User: How can a binder cover a surface where exposed leucines and an isoleucine sit among glutamate and arginine side chains? The target is the bacterial FAD assembly factor SdhE, and the binder is a 66-residue minibinder.

Target sequence: MPQPETSERRKRLLHRSRYRGCLEADILLGRFAAAHLPAFDDRLLDQFEALLEEPDVDILAWVTGRLPVPARHDNDVMHLLRRFRPAG

Starting binder: SPGPAAVDLYASLLFDRFPPEAGLSPEEVRREVKRLREEKRSGPPSVFSDETVDAAVDLYLRRRAQ

Predicted complex (target, then binder):
Amino acid sequence: MPQPETSERRKRLLHRSRYRGCLEADILLGRFAAAHLPAFDDRLLDQFEALLEEPDVDILAWVTGRLPVPARHDNDVMHLLRRFRPAG
Amino acid sequence: SPGPAAVDLYASLLFDRFPPEAGLSPEEVRREVKRLREEKRSGPPSVFSDETVDAAVDLYLRRRAQ
């Protein structure tokens, strides 16, 4: 089984977070990834990667509370993201 | 009416995009936010209503002044 370097995986996830094409998601997810990815273990990396597969409109709706968080994303990464504020 | 979590989150995005050191006037901030939202018109639909964004700009300006 190939094991990409953990730093290469984090680099790819950071890129996917920064360049989503939605102003609000780029800032939120990009700043979150920069702040948290260095300390994520594989479990948290898996959770974050799965979240990034979702459309930005859904991610933002879950984070802001407009929609309930689905069970598949009711996890540690979502709890961290909902508390995260880019500028502070 | 806009939800407080959405307003709070958007205001934090505004602090990231328009740090106080940039020195933009309130009018310049409102103009630039409008411009950036229109620039993204062809992108994914925004989950943030105009009311939420307006409230967030007001909150950002109030916090910046403190």

Reply: It has to bury the greasy groups while giving the charges polar partners. In the starting design, our first lead, helix 1 lies across target E24, I27 and L28, helix 2 reaches target L23 and E24, and the following loop covers target V57 and L60. All structures and binding effects here are computed, not measured.

User: What does A6P+R37A+F48K do to the binder?

Reply: Predicted binding is greatly reduced. In the lead, A6 touches target T64, R37 pairs with target E24, and F48 rests against target E24, L60 and T64. The candidate has no reliable placement. Losing the salt bridge, trading a ring for a charge and putting proline in a helix could each contribute.

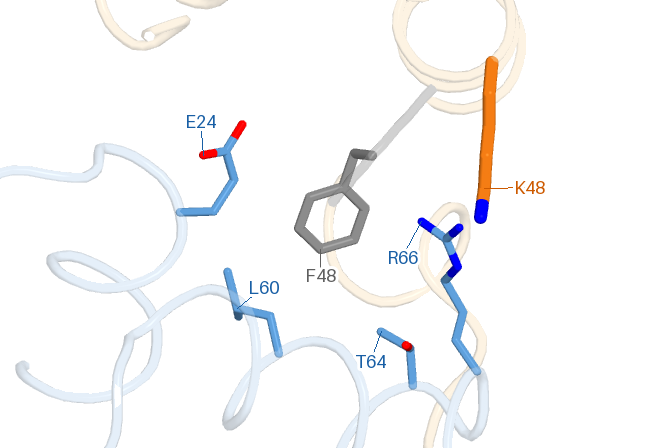
F48K overlaid on the lead's pose near target E24, L60, T64 and R66, with the old side chain gray, the new one orange and target residues blue. Dashes in these pictures mark polar contacts in a single prediction; only those that persist from model to model count as bonds in the text.

User: And V47P alone?

Reply: Predicted binding is essentially unchanged. Proline meets target V57 and L60 just as valine does, so either compact nonpolar residue seems to suit this loop position. The starting design stays the lead.

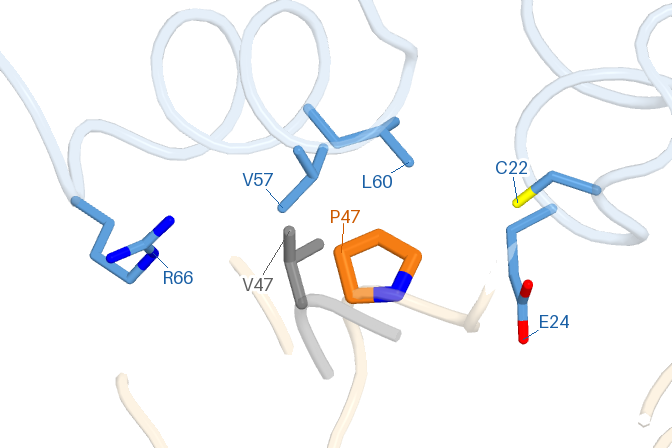
V47P beside target V57 and L60.

User: What about D8E+F48H?

Reply: This sharply reduces predicted binding and leaves the bound arrangement uncertain. Glutamate preserves the charge that D8 offers target R85, which makes the smaller, more polar ring at binder position 48 the likelier cause, though the pair cannot be separated.

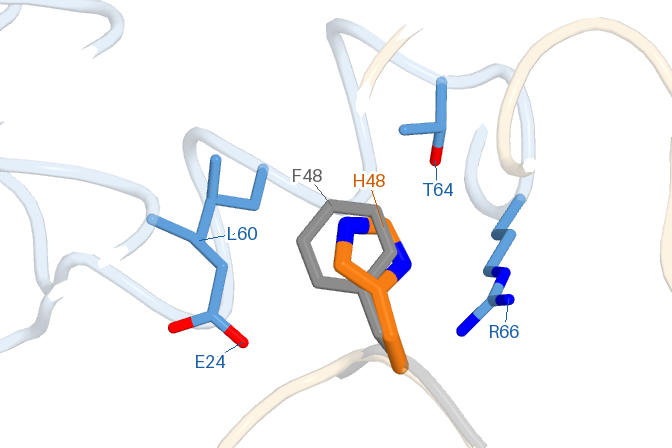
F48H with target E24, L60 and T64.

User: How does Y10F+D16V+V47L fare?

Reply: Predicted binding is reduced. In helix 1, F10 still touches target E24 but lacks the hydroxyl that hydrogen-bonds to it, and V16 gives up the salt bridge to target R31. In the loop, L47 extends its reach to target C22, E24 and D56. The added nonpolar contact apparently fails to repay the lost polar pairings.

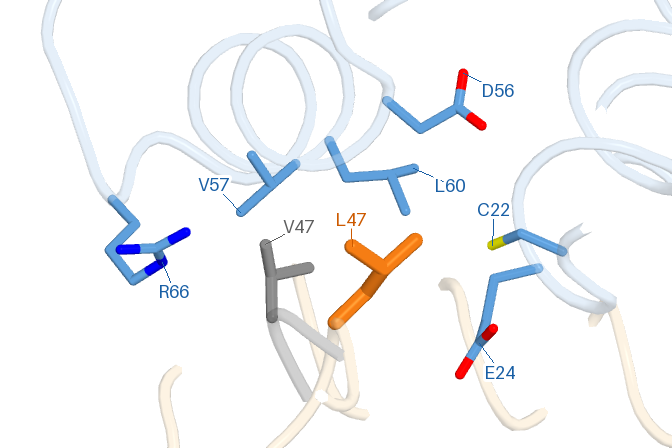
V47L among target C22, E24, D56, V57 and L60.

User: What happens with R17L+V47P?

Reply: Predicted binding improves, making this the current lead. In helix 1, R17 only grazes target I27, whereas leucine settles against it. P47 keeps the contacts with target V57 and L60, and binder S46 gains a hydrogen bond to target E24. Since V47P alone is neutral, the hydrophobic match from R17L probably supplies the gain, although the two may cooperate.

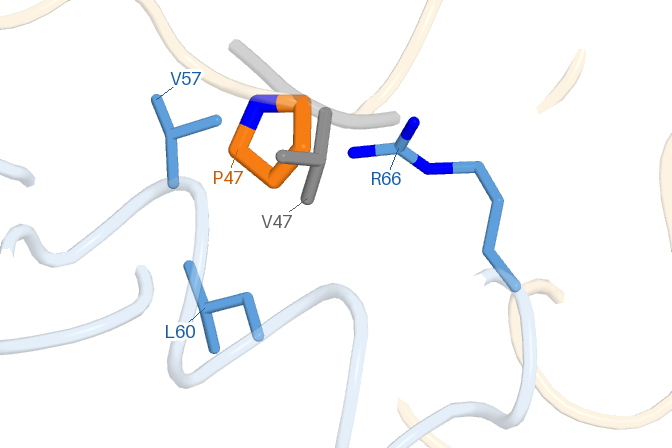
V47P facing target V57, L60 and R66.

User: And Y10D+S12Y on that lead?

Reply: There is a large reduction in predicted binding, with no dependable model of the complex. Aspartate replaces a hydrogen-bond donor to target E24 with a like charge, which could repel it. Tyrosine may also be too bulky where S12 meets target R85.

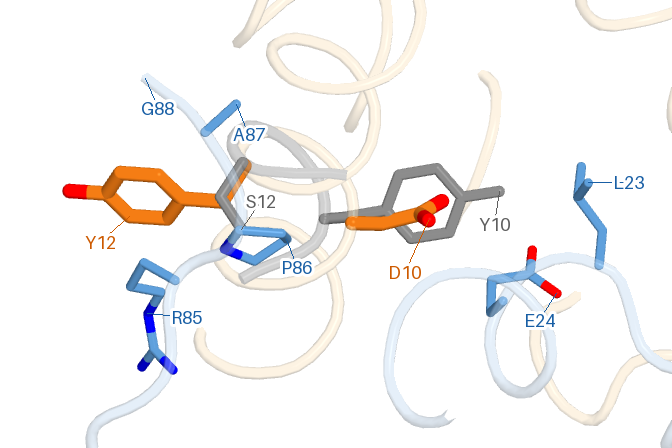
Y10D and S12Y with target E24, R85 and P86.

User: What comes of P44I+F48Q?

Reply: Predicted binding falls steeply, and the new contacts cannot be assigned with confidence. Binder P44 only skims target R20, G21 and C22, but may shape its own loop. Flexible, polar glutamine is plausibly a poor replacement for the F48 ring against target L60.

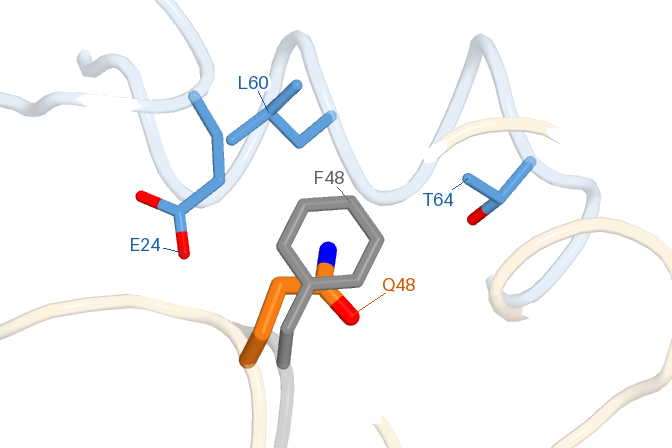
F48Q near target E24, L60 and T64.

User: How about A5E+A6L, early in helix 1?

Reply: The pair reduces predicted binding. E5, like alanine, hardly reaches target T64. L6 keeps the contact with target T64 and adds target R66, but binder F48 loses its own contact with that threonine. The larger side chain may disturb neighbouring packing.

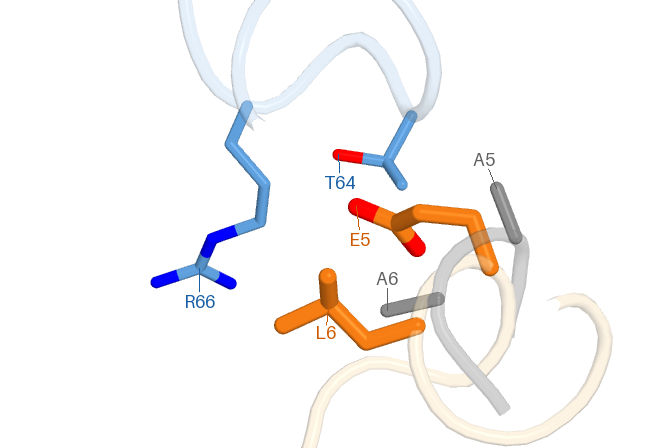
A5E and A6L beside target T64 and R66.

User: What does G3D do?

Reply: It improves predicted binding and is carried forward. Glycine in this N-terminal loop has no steady partner, aspartate just brushes target T64, and binder A6 loosens from that same residue. These contacts do not explain the gain; attraction to nearby target R66 or a steadier start to the helix is possible.

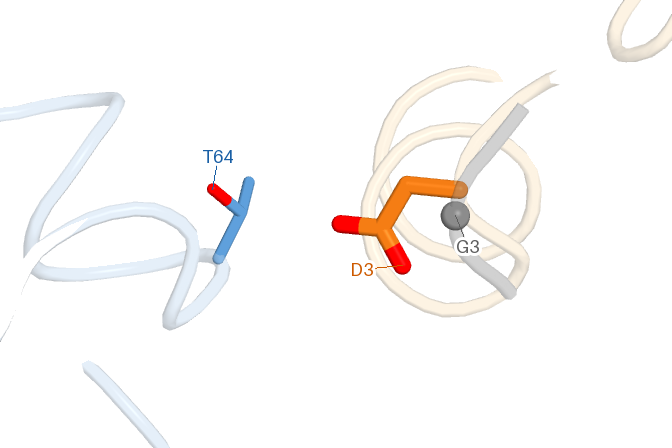
G3D near target T64.

User: And A6D+L13Y?

Reply: Predicted binding is strongly reduced. D6 sits closer to target T64, and Y13 retains leucine's partners, target E24, I27, L28 and P86. However, binder L9, D16 and P47 lose contact with target L28, P86 and V57, respectively. An oversized residue at the centre may be wedging the surfaces apart, though D6 could share responsibility.

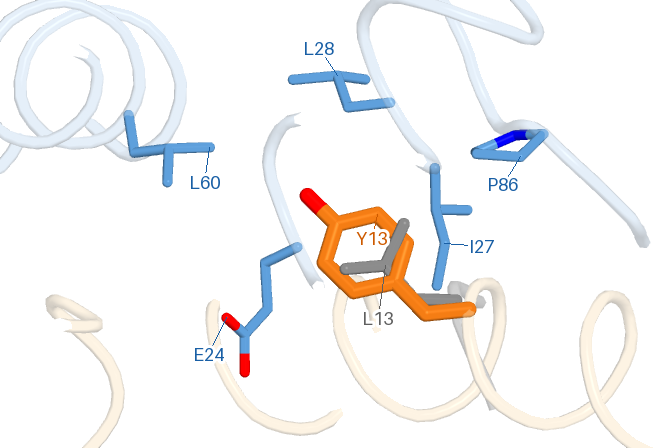
L13Y amid target E24, I27, L28 and P86.

User: What about A5Q+A6S?

Reply: Predicted binding stays about the same, and the current lead stands. Both positions only skirt target T64 before and after, with S6 also grazing target R66. This rim seems to tolerate neutral polar groups.

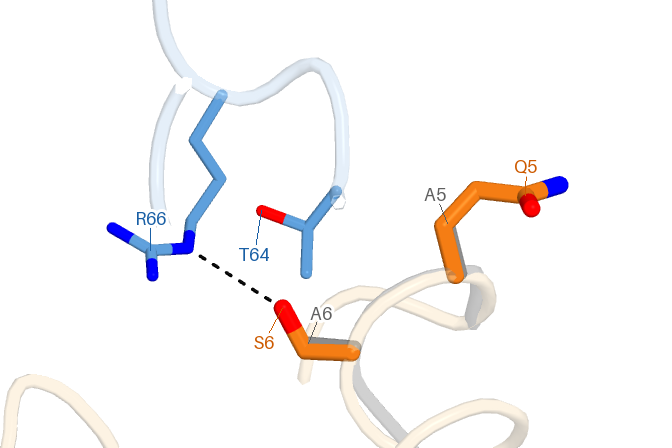
A5Q and A6S by target T64 and R66.

User: How does S42P+F48Y+E51A compare?

Reply: Predicted binding is improved, and all three substitutions join the lead. Unlike serine, P42 rests on target G21. Binder G43 gains a backbone-to-backbone hydrogen bond with that glycine as P44 leaves it, and R41 gains contact with target L23. Y48 keeps a ring against target E24 and L60, while position 51 in helix 3 has no steady contact either way. Proline may preorganize the loop, but no candidate isolates it.

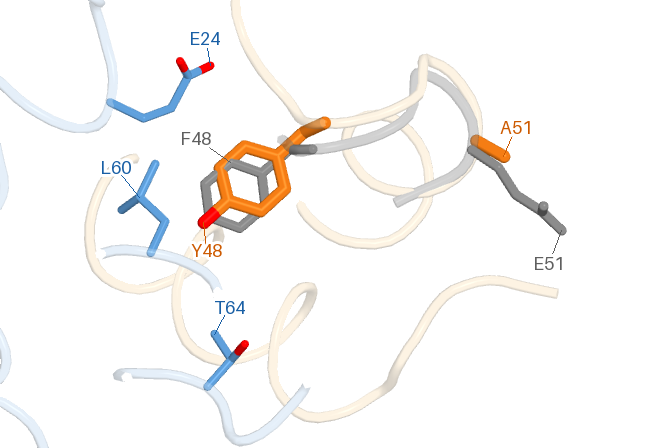
F48Y and E51A, with target E24, L60 and T64.

User: What follows from A6K+L9D+P47I?

Reply: Predicted binding is far lower, with no trustworthy docking. Binder L9 lies against target L28, T64 and R85, and burying aspartate there would probably be costly. K6 adds positive charge near target R66, and I47 removes a loop constraint, so either may contribute.

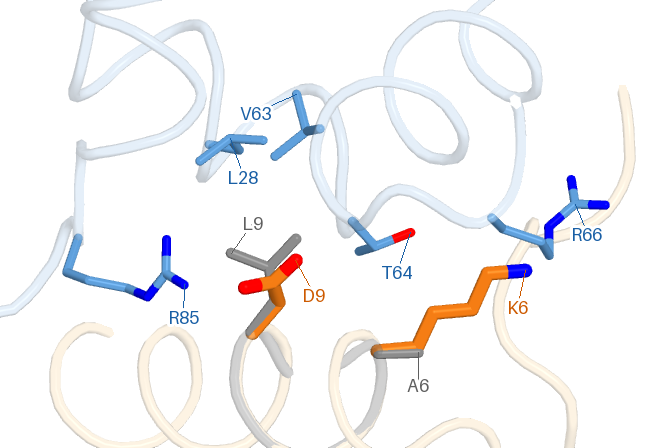
L9D and A6K overlaid on the lead's pose near target L28, T64, R66 and R85.

User: And Y10A+L36V?

Reply: These greatly reduce predicted binding, leaving the binder's position unresolved. L36 in helix 2 is only marginally in contact with target L23, so suspicion falls more on Y10A, which removes both the ring and the hydroxyl that engage target E24.

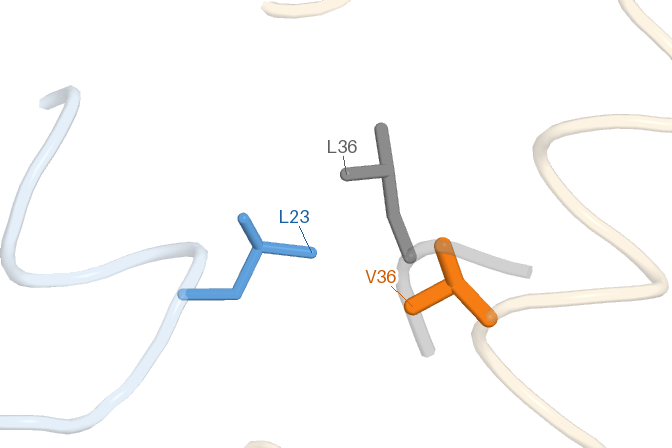
L36V overlaid on the lead's pose beside target L23.

User: What about D3R+S12N+R41H?

Reply: Predicted binding drops markedly. R3 and N12 gain hydrogen bonds to the target backbone at G65 and A87, respectively. But H41 touches target C22 in place of G21 and L23, and binder G43 loses its backbone bond to target G21. The altered loop, or the reversed charge near target R66, may outweigh the new bonds.

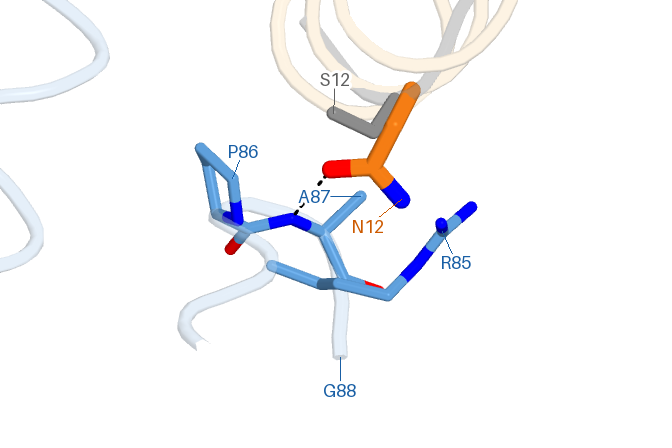
S12N with target R85, P86 and A87.

User: How does L13N+D16T+R41Y do?

Reply: Predicted binding is much reduced, and no convincing complex emerges. L13N puts a polar amide where leucine covers target I27 and L28, D16T removes the charge paired with target R31, and R41Y changes the loop beside target G21 and L23. Any of these could matter.

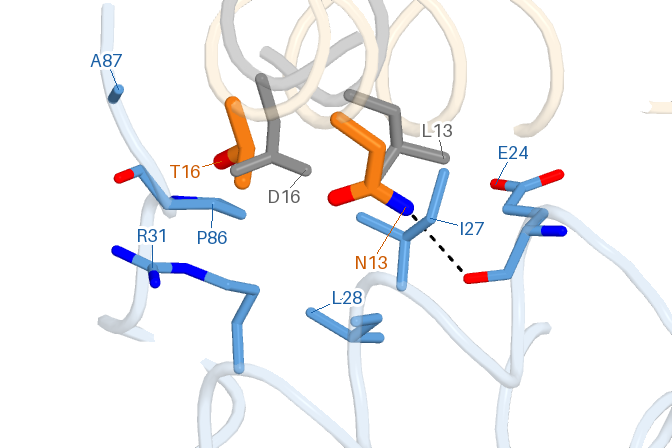
L13N and D16T near target I27, L28 and R31.

User: And L36Y+R37H+R41M?

Reply: The reduction in predicted binding is large, with the new contacts uncertain. Mostly neutral histidine is unlikely to reproduce the salt bridge from R37 to target E24, though the other substitutions, both near target L23, cloud that inference.

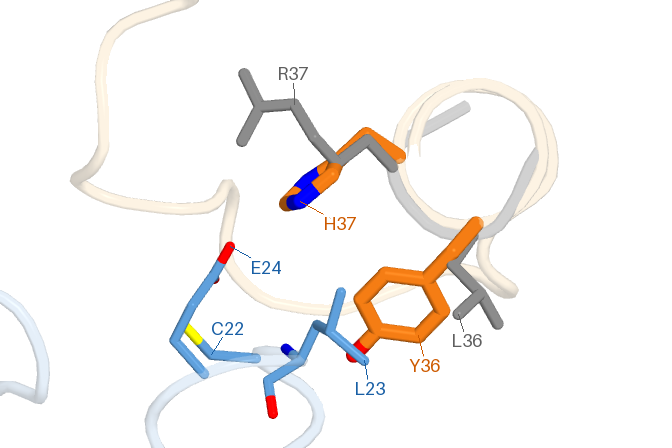
R37H and L36Y overlaid on the lead's pose near target C22, L23 and E24.

User: What does D3P do?

Reply: It reduces predicted binding severely. Aspartate's glancing contacts with target T64 and R66 vanish, and binder Y48 loses contact with target L60. The local contacts hardly explain so large an effect, which may reflect charge or backbone shape.

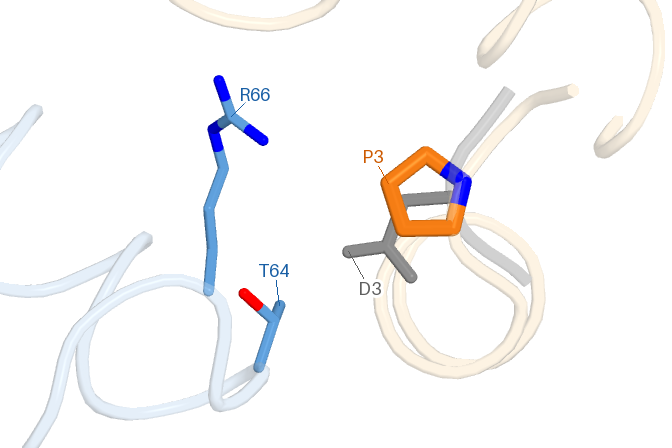
D3P with target T64 and R66.

User: Which design is best overall?

Reply: The current lead, carrying G3D+R17L+S42P+V47P+F48Y+E51A. Its predicted binding is greatly improved over the start, and its interface is modelled with confidence.

Final binder: SPDPAAVDLYASLLFDLFPPEAGLSPEEVRREVKRLREEKRPGPPSPYSDATVDAAVDLYLRRRAQ

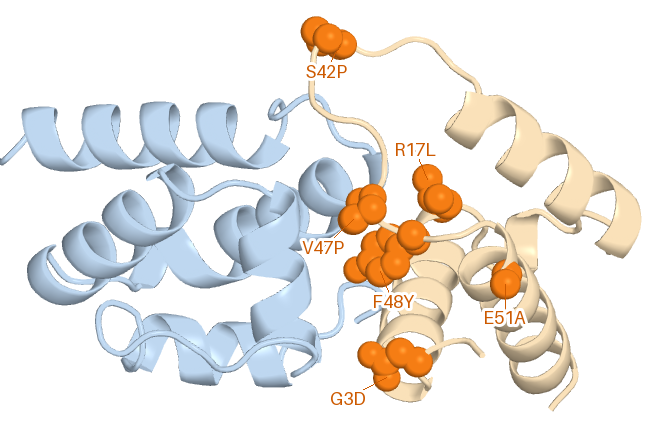
The final complex, with the target pale blue, the binder pale orange and side chains that differ from the start as orange spheres.

User: So what does this target want from a binder?

Reply: The predictions favor a hydrophobic centre with its neighbouring charges paired. Binder leucines 9, 13 and 17 cover target I27 and L28, while a compact nonpolar residue at 47 and phenylalanine or tyrosine at 48 cover target V57 and L60. Target E24 takes hydrogen bonds from binder Y10 and S46 and a salt bridge from R37. Binder D8 and D16 pair with target R85 and R31. At the edges, the predictions favor aspartate at binder position 3 and a loop containing R41 and P42 that brings the G43 backbone to target G21.

They disfavor proline at binder position 3. With less certainty, because these substitutions come in groups, they also disfavor polar residues at 9 or 13, lysine, histidine or glutamine at 48, and removing the partners of target E24 or R31.